Interviewer: The target is a YbaB/EbfC family nucleoid-associated protein from Victivallis. The site is mostly greasy helix surface beside a hydrophobic tail, with a few polar groups scattered through it. How does a nanobody cover that surface while satisfying those groups?

The target sequence is: MSKAKDIQANLKKFKEEMPTMEFSASSAGNLVKVTVSGDFMVKGVEIAPDANLNAAELQEAVLFATNSALIAAKAAAQAKMTEVTGGLGMDLPGIF

The starting nanobody is: QVQLVESGGGLVQAGGSLRLSCAASGRTIRILLWGWFRQAPGKEREFVAVVIPGAPFTDYAHSVKGRFTISRDNAKNTVYLQMNSLKPEDTAVYYCAVKAFVGGRPIDRYWGQGTQVTVSS

Backbone model:
């Protein structure tokens, strides 16, 4: 009884908090850094001032950094959801 | 083609330690996520640990937290699993896995062949 009520309260808090959290990842050599929010919006892209990348190299770096940041956000959301539900289905299969 | 080669498995007494390694081959592979999984006979494959090469993120299955440590060497395309305080229940085939993109192909999952870890009492 109180467990279900606690889960509902924690889910509301989760929905309010995740959009404010940020997750960053970088490409090799830290040439491109992407930051996403916990609701999976890209908040920023930073390119090192001295990066001398052609278009193909830049495209790959952005792809890598963006997907890495999104994976980090997804992993954090799944870890938080597992905590909120008391550990039911505790494996991380969704990020693979 | 992606090739993942695990090494470091073996037989160890309870309380002992082992270090597993997994190297990914191929110049076109870009690894977004490393994982370690394990499968004991008659059981489903279960998650052990993950690390993200491009971000400061690791996570562990509850059963191994505090005993196992995942790490990586991005320059060598290699992931490690340091296993301390081993228990007979850790006996399994250990698999490394990646989420990666390879030579213009979509992001996908790739698995190694596995390495046996046996913990005797």
């Amino acid at each position: 009884m109180s467990k279900a009520k606690d889960i509902q309260a924690n889910l509301k808090k989760f929905k309010e908090e995740m959009p404010t959290m940020e997750f960053s990842a970088s490409s090799a050599g830290n040439l491109v850094k992407v930051t996403v929010s916990g609701d999976f919006m890209v908040k920023g892209v930073e390119i090192a001032p001295d990066a001398n990348l052609n278009a193909a190299e830049l495209q790959e770096a952005v792809l890598f950094a963006t997907n890495s940041a999104l994976i980090a956000a997804k992993a954090a959301a799944q870890a938080k959801m597992t905590e909120v539900t008391g550990g039911l289905g505790m494996d991380l299969p969704g990020i693979f | 083609q992606v090739q993942l080669v695990e090494s470091g498995g073996g037989l160890v007494q309870a309380g002992g330690s082992l270090r597993l390694s997994c190297a990914a081959s191929g110049r076109t592979i870009r690894i977004l996520l490393w994982g370690w999984f394990r499968q004991a006979p008659g059981k489903e494959r279960e998650f052990v640990a993950v690390v993200i090469p491009g971000a400061p993120f690791t996570d562990y299955a509850h059963s191994v937290k505090g005993r196992f440590t995942i790490s990586r060497d991005n320059a060598k395309n290699t992931v490690y699993l340091q296993m301390n305080s081993l228990k007979p229940e850790d006996t399994a085939v250990y698999y490394c896995a990646v989420k990666a993109f390879v030579g213009g192909r979509p992001i996908d999952r790739y698995w190694g062949q596995g390495t046996q870890v046996t913990v005797s009492s």

Designer: That depends on matching side chains to each patch. The structures here are models, so every effect on binding is a prediction, not a measurement. Numbering runs sequentially along each chain, not by an antibody scheme.

Interviewer: I'll name changes on the binder and their contacts on the target. F101, in CDR3, rests against L63 and F64. Would you expect F101L to loosen the binder's hold?

Designer: No, the predicted hold is about the same. Leucine reaches both target residues, so an aromatic ring seems unnecessary here. The starting design remains the running best.

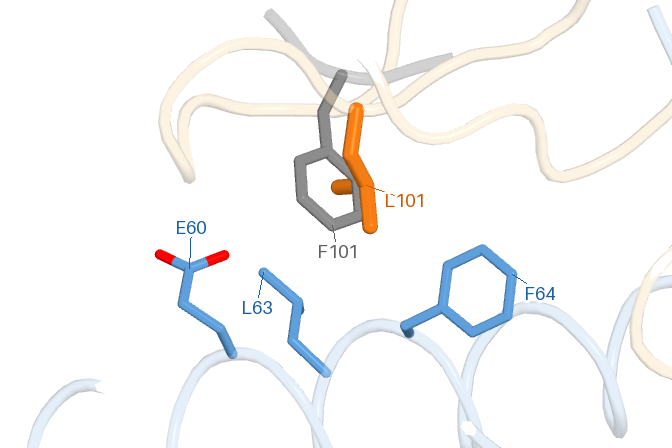
F101L beside target E60, L63 and F64, with the old side chain gray, the new one orange and the target's residues blue. Throughout, dashed lines are the polar contacts of just the one model drawn; the text counts only contacts that most of the models share.

Interviewer: Take G35F, D59Y, A97R and F101Y together. G35 grazes target F96, A97 packs against it, D59 meets L92, and F101 covers L63 and F64. Which direction would binding move?

Designer: Downward, most likely. Binder F35 gains packing on F96, Y59 adds A79, and Y101 trades F64 for a hydrogen bond to N67. But R97 only brushes the tail, and binder L33, F37 and V50 lose contacts there. Crowding around F96 is plausible, though no single change can be blamed.

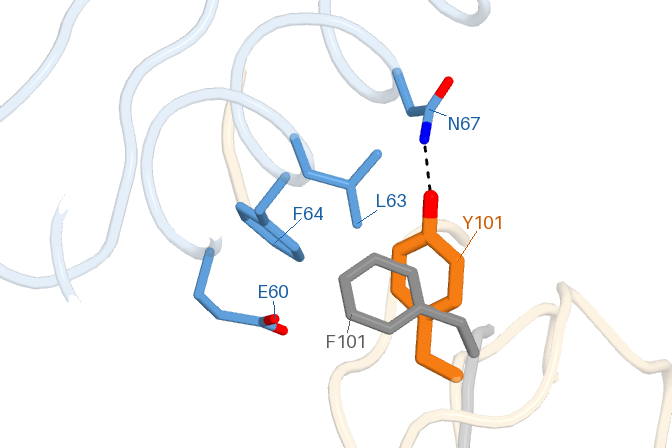
F101Y with target E60, L63, F64 and N67.

Interviewer: D59, in CDR2, touches target L92, while R109, in CDR3, packs against F96 and hydrogen-bonds to its backbone. Is binding lost with D59E and R109S?

Designer: No, the model predicts a gain, and this becomes the running best. Binder E59 now lies against target A79. S109 hardly touches F96, and binder K99 loses its hydrogen bond to the I95 backbone. The contacts don't explain the gain, or say which change supplies it.

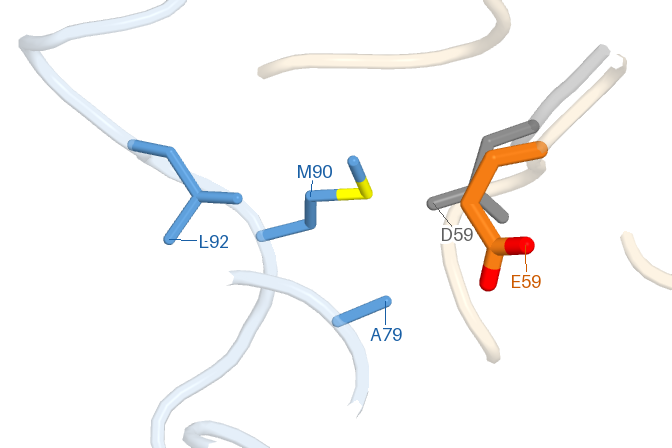
D59E with target A79, M90 and L92.

Interviewer: L32, in CDR1, sits against target F64, N67, S68 and I71. Is L32N likely to be harmful?

Designer: Yes, likely harmful. Asparagine keeps F64 and I71 and hydrogen-bonds to S68 and the F64 backbone, but packing on N67 goes. The new bonds probably don't repay the cost of taking an amide out of water and giving up leucine's greasy surface.

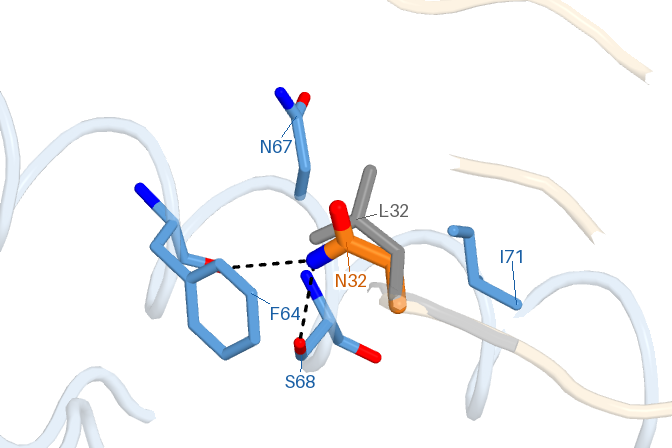
L32N with target F64, N67, S68 and I71.

Interviewer: Its neighbor L33 contacts target I71, I95 and F96, and G35 skims F96. Would you expect L33N with G35E to loosen the hold?

Designer: Yes, the predicted hold is far looser. The model finds no reliable arrangement for the complex, so I can't describe new contacts. An amide and a negative charge may both be unwelcome beside those hydrophobic residues.

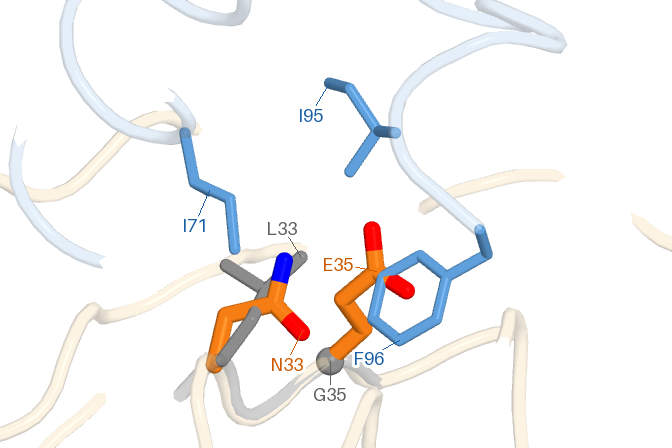
L33N and G35E laid onto the earlier design's pose, with target I71, I95 and F96.

Interviewer: R30, in CDR1, forms a salt bridge with target E60 and packs against E60 and F64. If the running best acquires R30G, where does binding go?

Designer: Down, in the prediction. Glycine leaves only a faint touch on F64. It removes charge and packing together and may make the loop floppier, so this design can't tell us which matters.

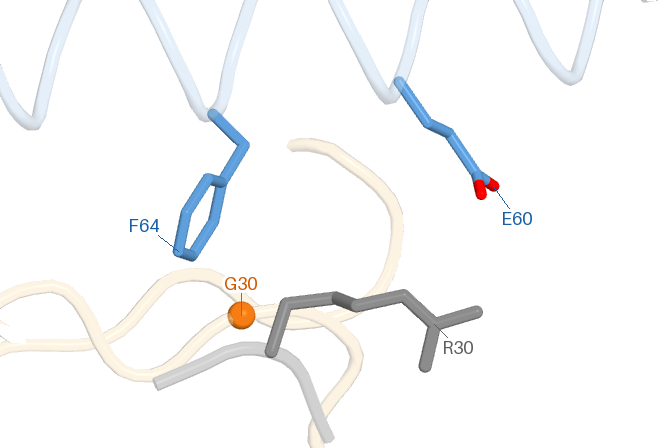
R30G with target E60 and F64.

Interviewer: Return to L33, against target I71, I95 and F96. Is binding lost with L33K alone?

Designer: Yes, predicted binding declines. Lysine still reaches I71 and F96 but misses I95, and binder V50 loses F96. Its carbon chain can stand in for some of leucine, but its charge probably suits this greasy spot poorly.

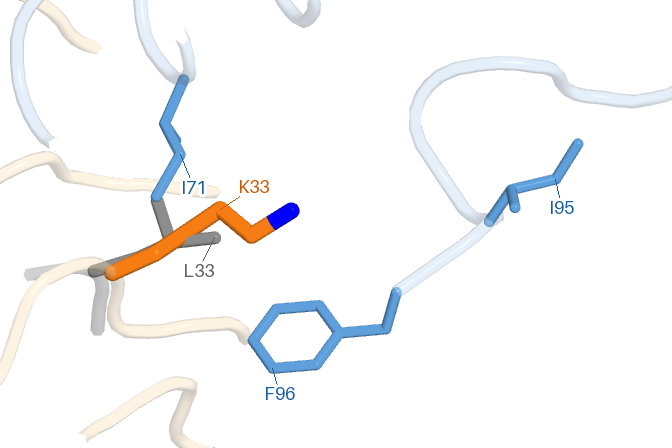
L33K with target I71, I95 and F96.

Interviewer: I52, in CDR2, lies on target I71 and A72. Is I52V likely to be harmful?

Designer: No, likely beneficial, and it joins the running best. Valine keeps A72 and exchanges I71 for S68. Binder S109 now packs on F96, and R30 gains a hydrogen bond to the E60 backbone in place of packing there. One less carbon may let the binder settle more comfortably on the helix.

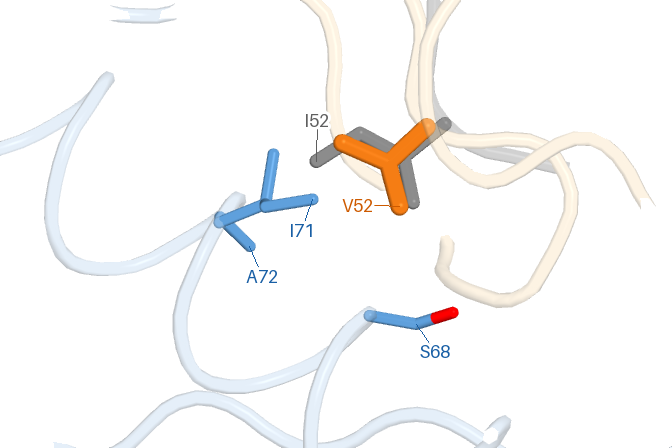
I52V with target S68, I71 and A72.

Interviewer: With V52 in place, L32 still contacts target F64, N67, S68 and I71. Would you expect L32N to loosen this version's hold?

Designer: Yes, the model has it loosening greatly. Asparagine makes the same hydrogen bonds as before, but binder R30 and F101 both lose F64, and R30 loses its backbone bond to E60. I infer that leucine helps hold a hydrophobic cluster together around F64.

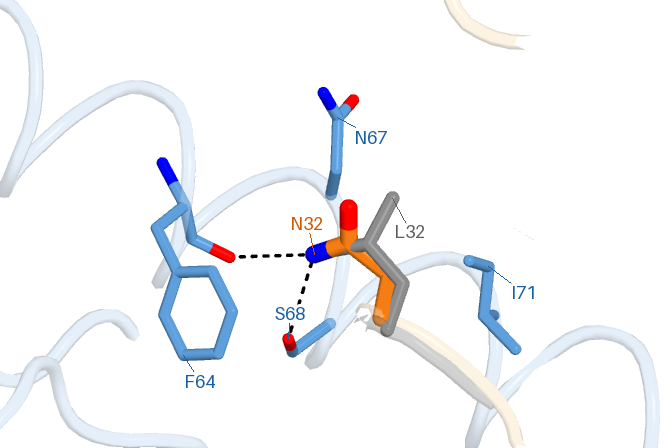
L32N with target F64, N67, S68 and I71.

Interviewer: R30 has its salt bridge and backbone bond to target E60, and packs on F64. Which way would R30W move binding?

Designer: Downward, most likely. Tryptophan packs against E60 and F64 but makes neither polar interaction. Its broad, rigid ring may also fit less well than a slender chain.

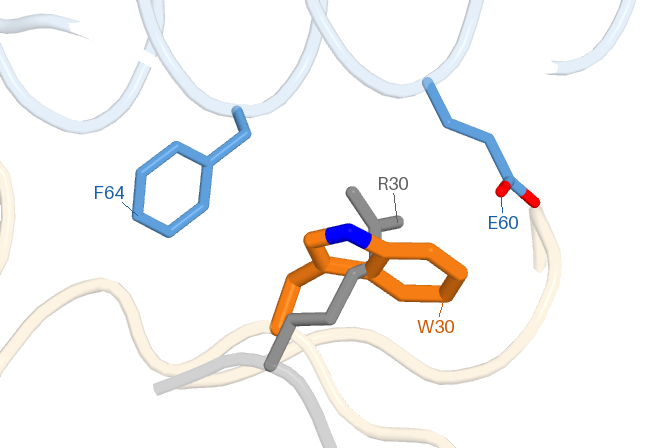
R30W with target E60 and F64.

Interviewer: G54, in CDR2, makes a backbone-to-backbone hydrogen bond with S26 on a target strand, and F101 covers L63 and F64. Is binding lost with G54A and F101M?

Designer: No, it's predicted to be preserved. Alanine keeps the bond and adds contact with F64, while methionine covers what phenylalanine did. Binder R30 loses its backbone bond to E60, and F47 loses target M90. Gains and losses may cancel, and the running best stays as it is.

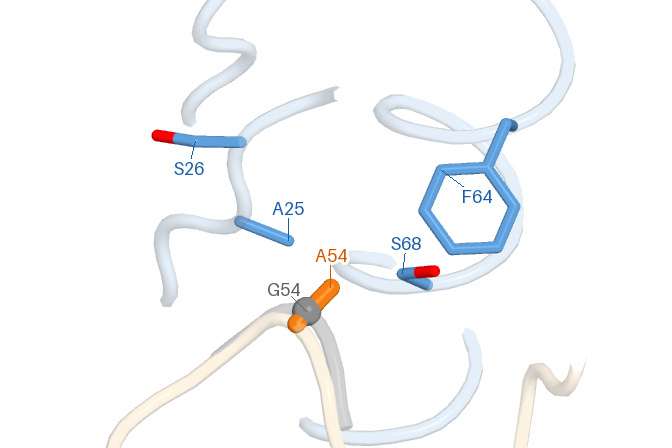
G54A with target A25, S26, F64 and S68.

Interviewer: Is G54A by itself, at that same bond to target S26, likely to be harmful?

Designer: No, likely neutral, and it isn't kept. Again the bond survives and the methyl group reaches F64. There seems to be room for alanine, but little reward.

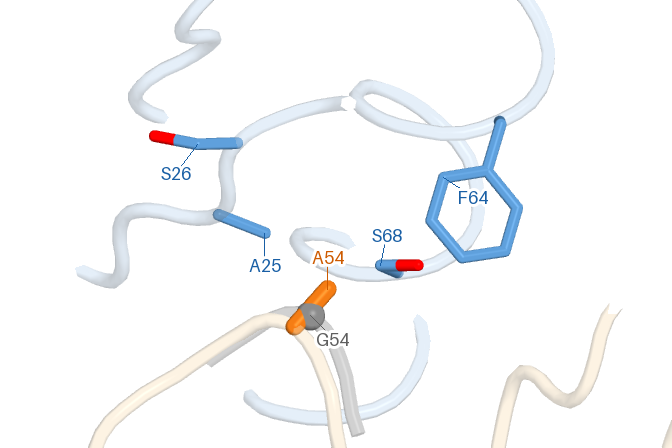
G54A with target A25, S26, F64 and S68.

Interviewer: Now combine G54E, K99Y, F101M and R105N. G54 bonds to target S26. In CDR3, K99 bonds to the I95 backbone in this version, F101 covers L63 and F64, and R105 touches L63 and forms a salt bridge with E60. Would you expect a looser hold?

Designer: Yes, far looser in the prediction, with no trustworthy placement of the binder. Methionine was tolerated earlier, so suspicion falls on the charge at binder position 54, the ring at 99 or the lost salt bridge. This design can't separate them.

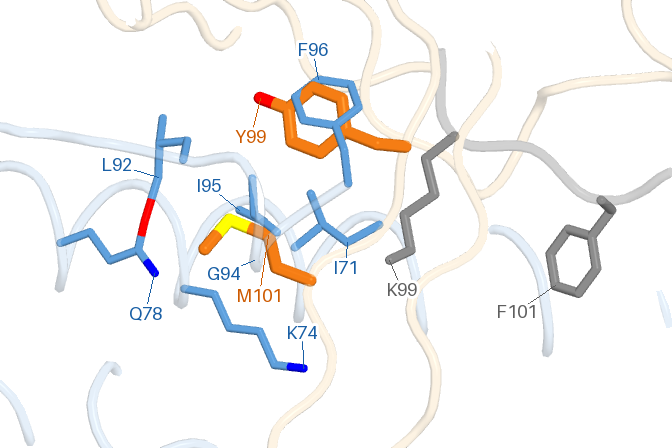
K99Y and F101M laid onto the earlier design's pose, with target residues including I71, L92, I95 and F96.

Interviewer: Consider L33A, G54A, F57Y and F101M. L33 touches target I71, I95 and F96, G54 bonds to S26, F57 in CDR2 lies across A72, A75 and A76, and F101 covers L63 and F64. Which direction would binding move?

Designer: Upward, most likely, and all four enter the running best. Binder A33 touches only F96, while V52 picks up I71 and framework W111 meets F96. A54 adds F64, and Y57 and M101 keep their predecessors' contacts. A smaller residue at 33 may let its neighbors close in, but L33A never appears alone, so the gain belongs to the group.

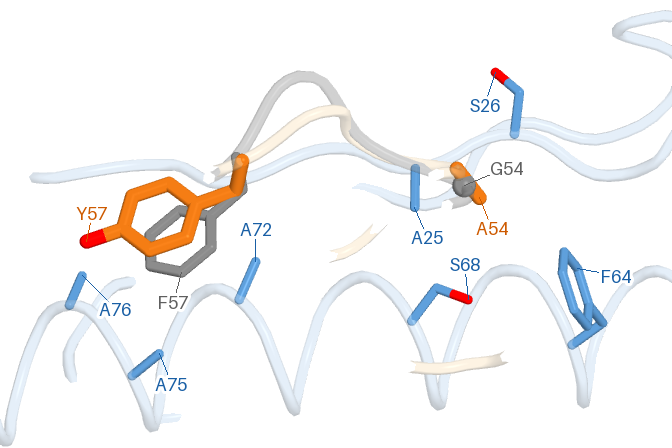
F57Y and G54A with target residues including S26, F64, A72, A75 and A76.

Interviewer: I31, in CDR1, only grazes target F64, and E59 rests on A79. Is binding lost with I31L and E59Y?

Designer: Yes, modeled binding declines. Leucine is just as peripheral, and tyrosine scarcely reaches A79. The ring may fit poorly there, although the change at 31 could also alter the loop's shape.

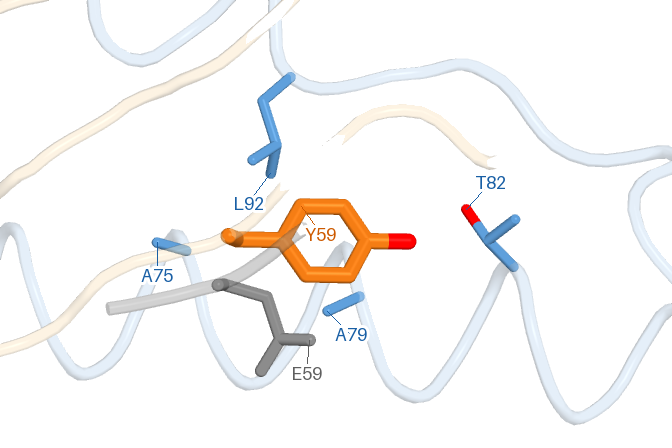
E59Y with target A75, A79, T82 and L92.

Interviewer: V50, in CDR2, packs against target L92 and F96, with E59 still on A79. Is V50K with E59T likely to be harmful?

Designer: Yes, likely very harmful. Lysine keeps F96 but loses L92, and threonine only skims A75 and A79. Binder F47 also loses L92, and the backbone bond from A54 to target S26 breaks. A charge against the hydrophobic tail could be displacing the binder, though threonine may contribute.

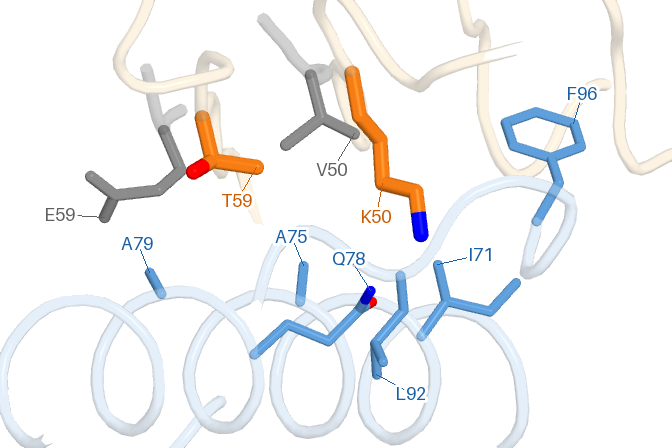
V50K and E59T with target residues including A75, A79, L92 and F96.

Interviewer: R30 still pairs with target E60 and packs on F64, while G104, in CDR3, brushes E60 and L63. Would you expect R30M with G104N to loosen the hold?

Designer: No, the computed hold is essentially unchanged, and neither change is kept. Methionine packs against E60 and F64, and asparagine just grazes L63. With the salt bridge gone, packing may be enough at binder position 30.

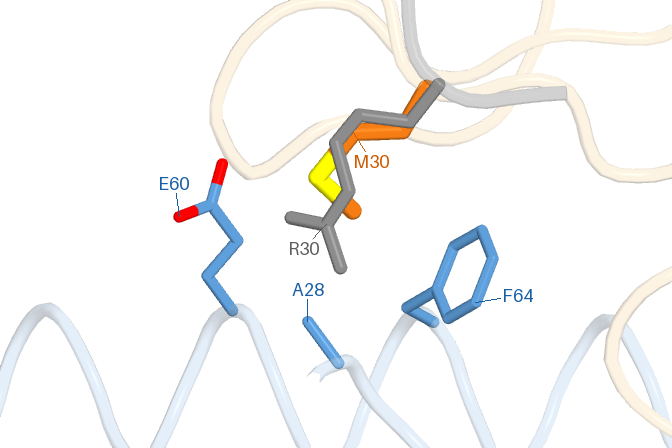
R30M with target A28, E60 and F64.

Interviewer: Y57 lies across target A72, A75 and A76. If the running best acquires Y57F, which way would binding move?

Designer: Probably nowhere, so tyrosine stays. Phenylalanine covers the same alanines. Their small side chains leave a shallow surface that suits a flat ring, and the hydroxyl seems to add little.

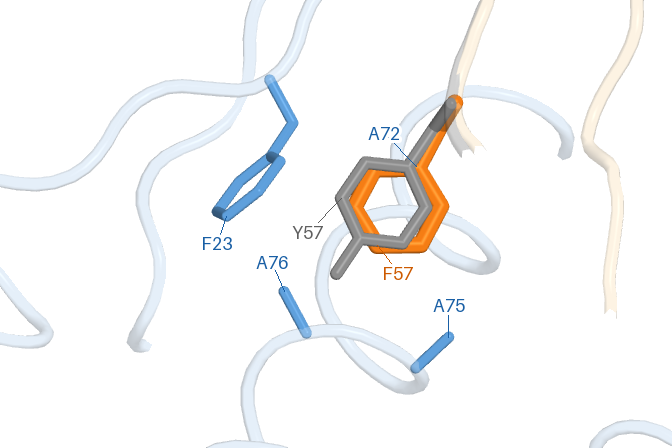
Y57F with target F23, A72, A75 and A76.

Interviewer: Is binding lost with R30L, which replaces the arginine that pairs with target E60 and packs on F64?

Designer: No, it's preserved in the model, and arginine stays. Leucine packs on both residues, and binder K99 gains contact with I71. Since glycine and tryptophan fared worse, albeit in earlier versions, a moderately sized aliphatic chain seems to matter more than charge.

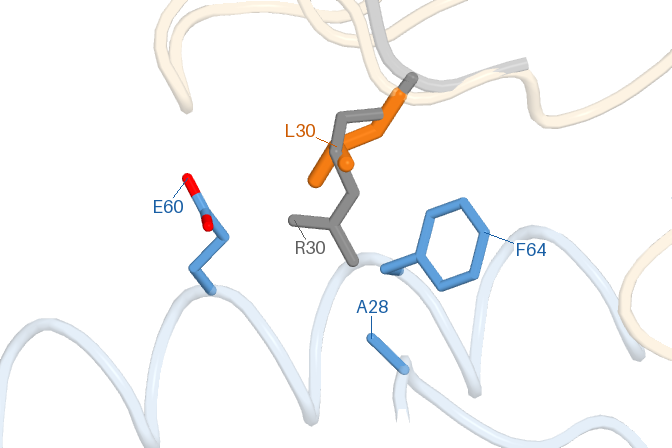
R30L with target A28, E60 and F64.

Interviewer: Which design comes out best overall?

Designer: The one carrying L33A, I52V, G54A, F57Y, D59E, F101M and R109S. It is predicted to bind far better than the start, with a confidently modeled interface.

Its sequence is: QVQLVESGGGLVQAGGSLRLSCAASGRTIRILAWGWFRQAPGKEREFVAVVVPAAPYTEYAHSVKGRFTISRDNAKNTVYLQMNSLKPEDTAVYYCAVKAMVGGRPIDSYWGQGTQVTVSS

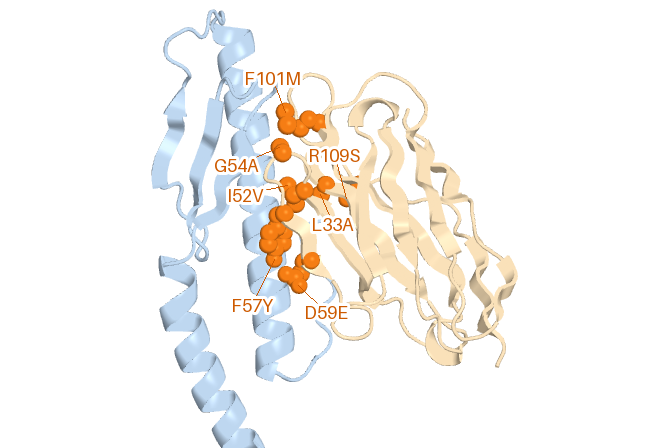
The final complex, with the target pale blue, the binder pale orange and side chains that differ from the start as orange spheres.

Interviewer: So what does this target want from a binder?

Designer: The predictions favor hydrophobic cover of modest size. Around target F64, that means leucine at binder position 32, phenylalanine, leucine or methionine at 101, and arginine, methionine or leucine at 30. Farther along the helix, they favor valine at 52 and an aromatic ring at 57 over the alanines. Glycine or alanine at 54 preserves the backbone bond to target S26, and the best design has glutamate at 59 against A79.

At the target's tail, binder F47 and V50 cover L92, while A33, F37, V50, A97, K99, S109 and W111 surround F96. The predictions argue against asparagine at 32, lysine at 33, and glycine or tryptophan at 30. Less certainly, because those changes came in groups, they discourage bulk or charge at 35, 50 and 97, and tyrosine at 59. On this surface, they favor a close hydrophobic fit over extra hydrogen bonds.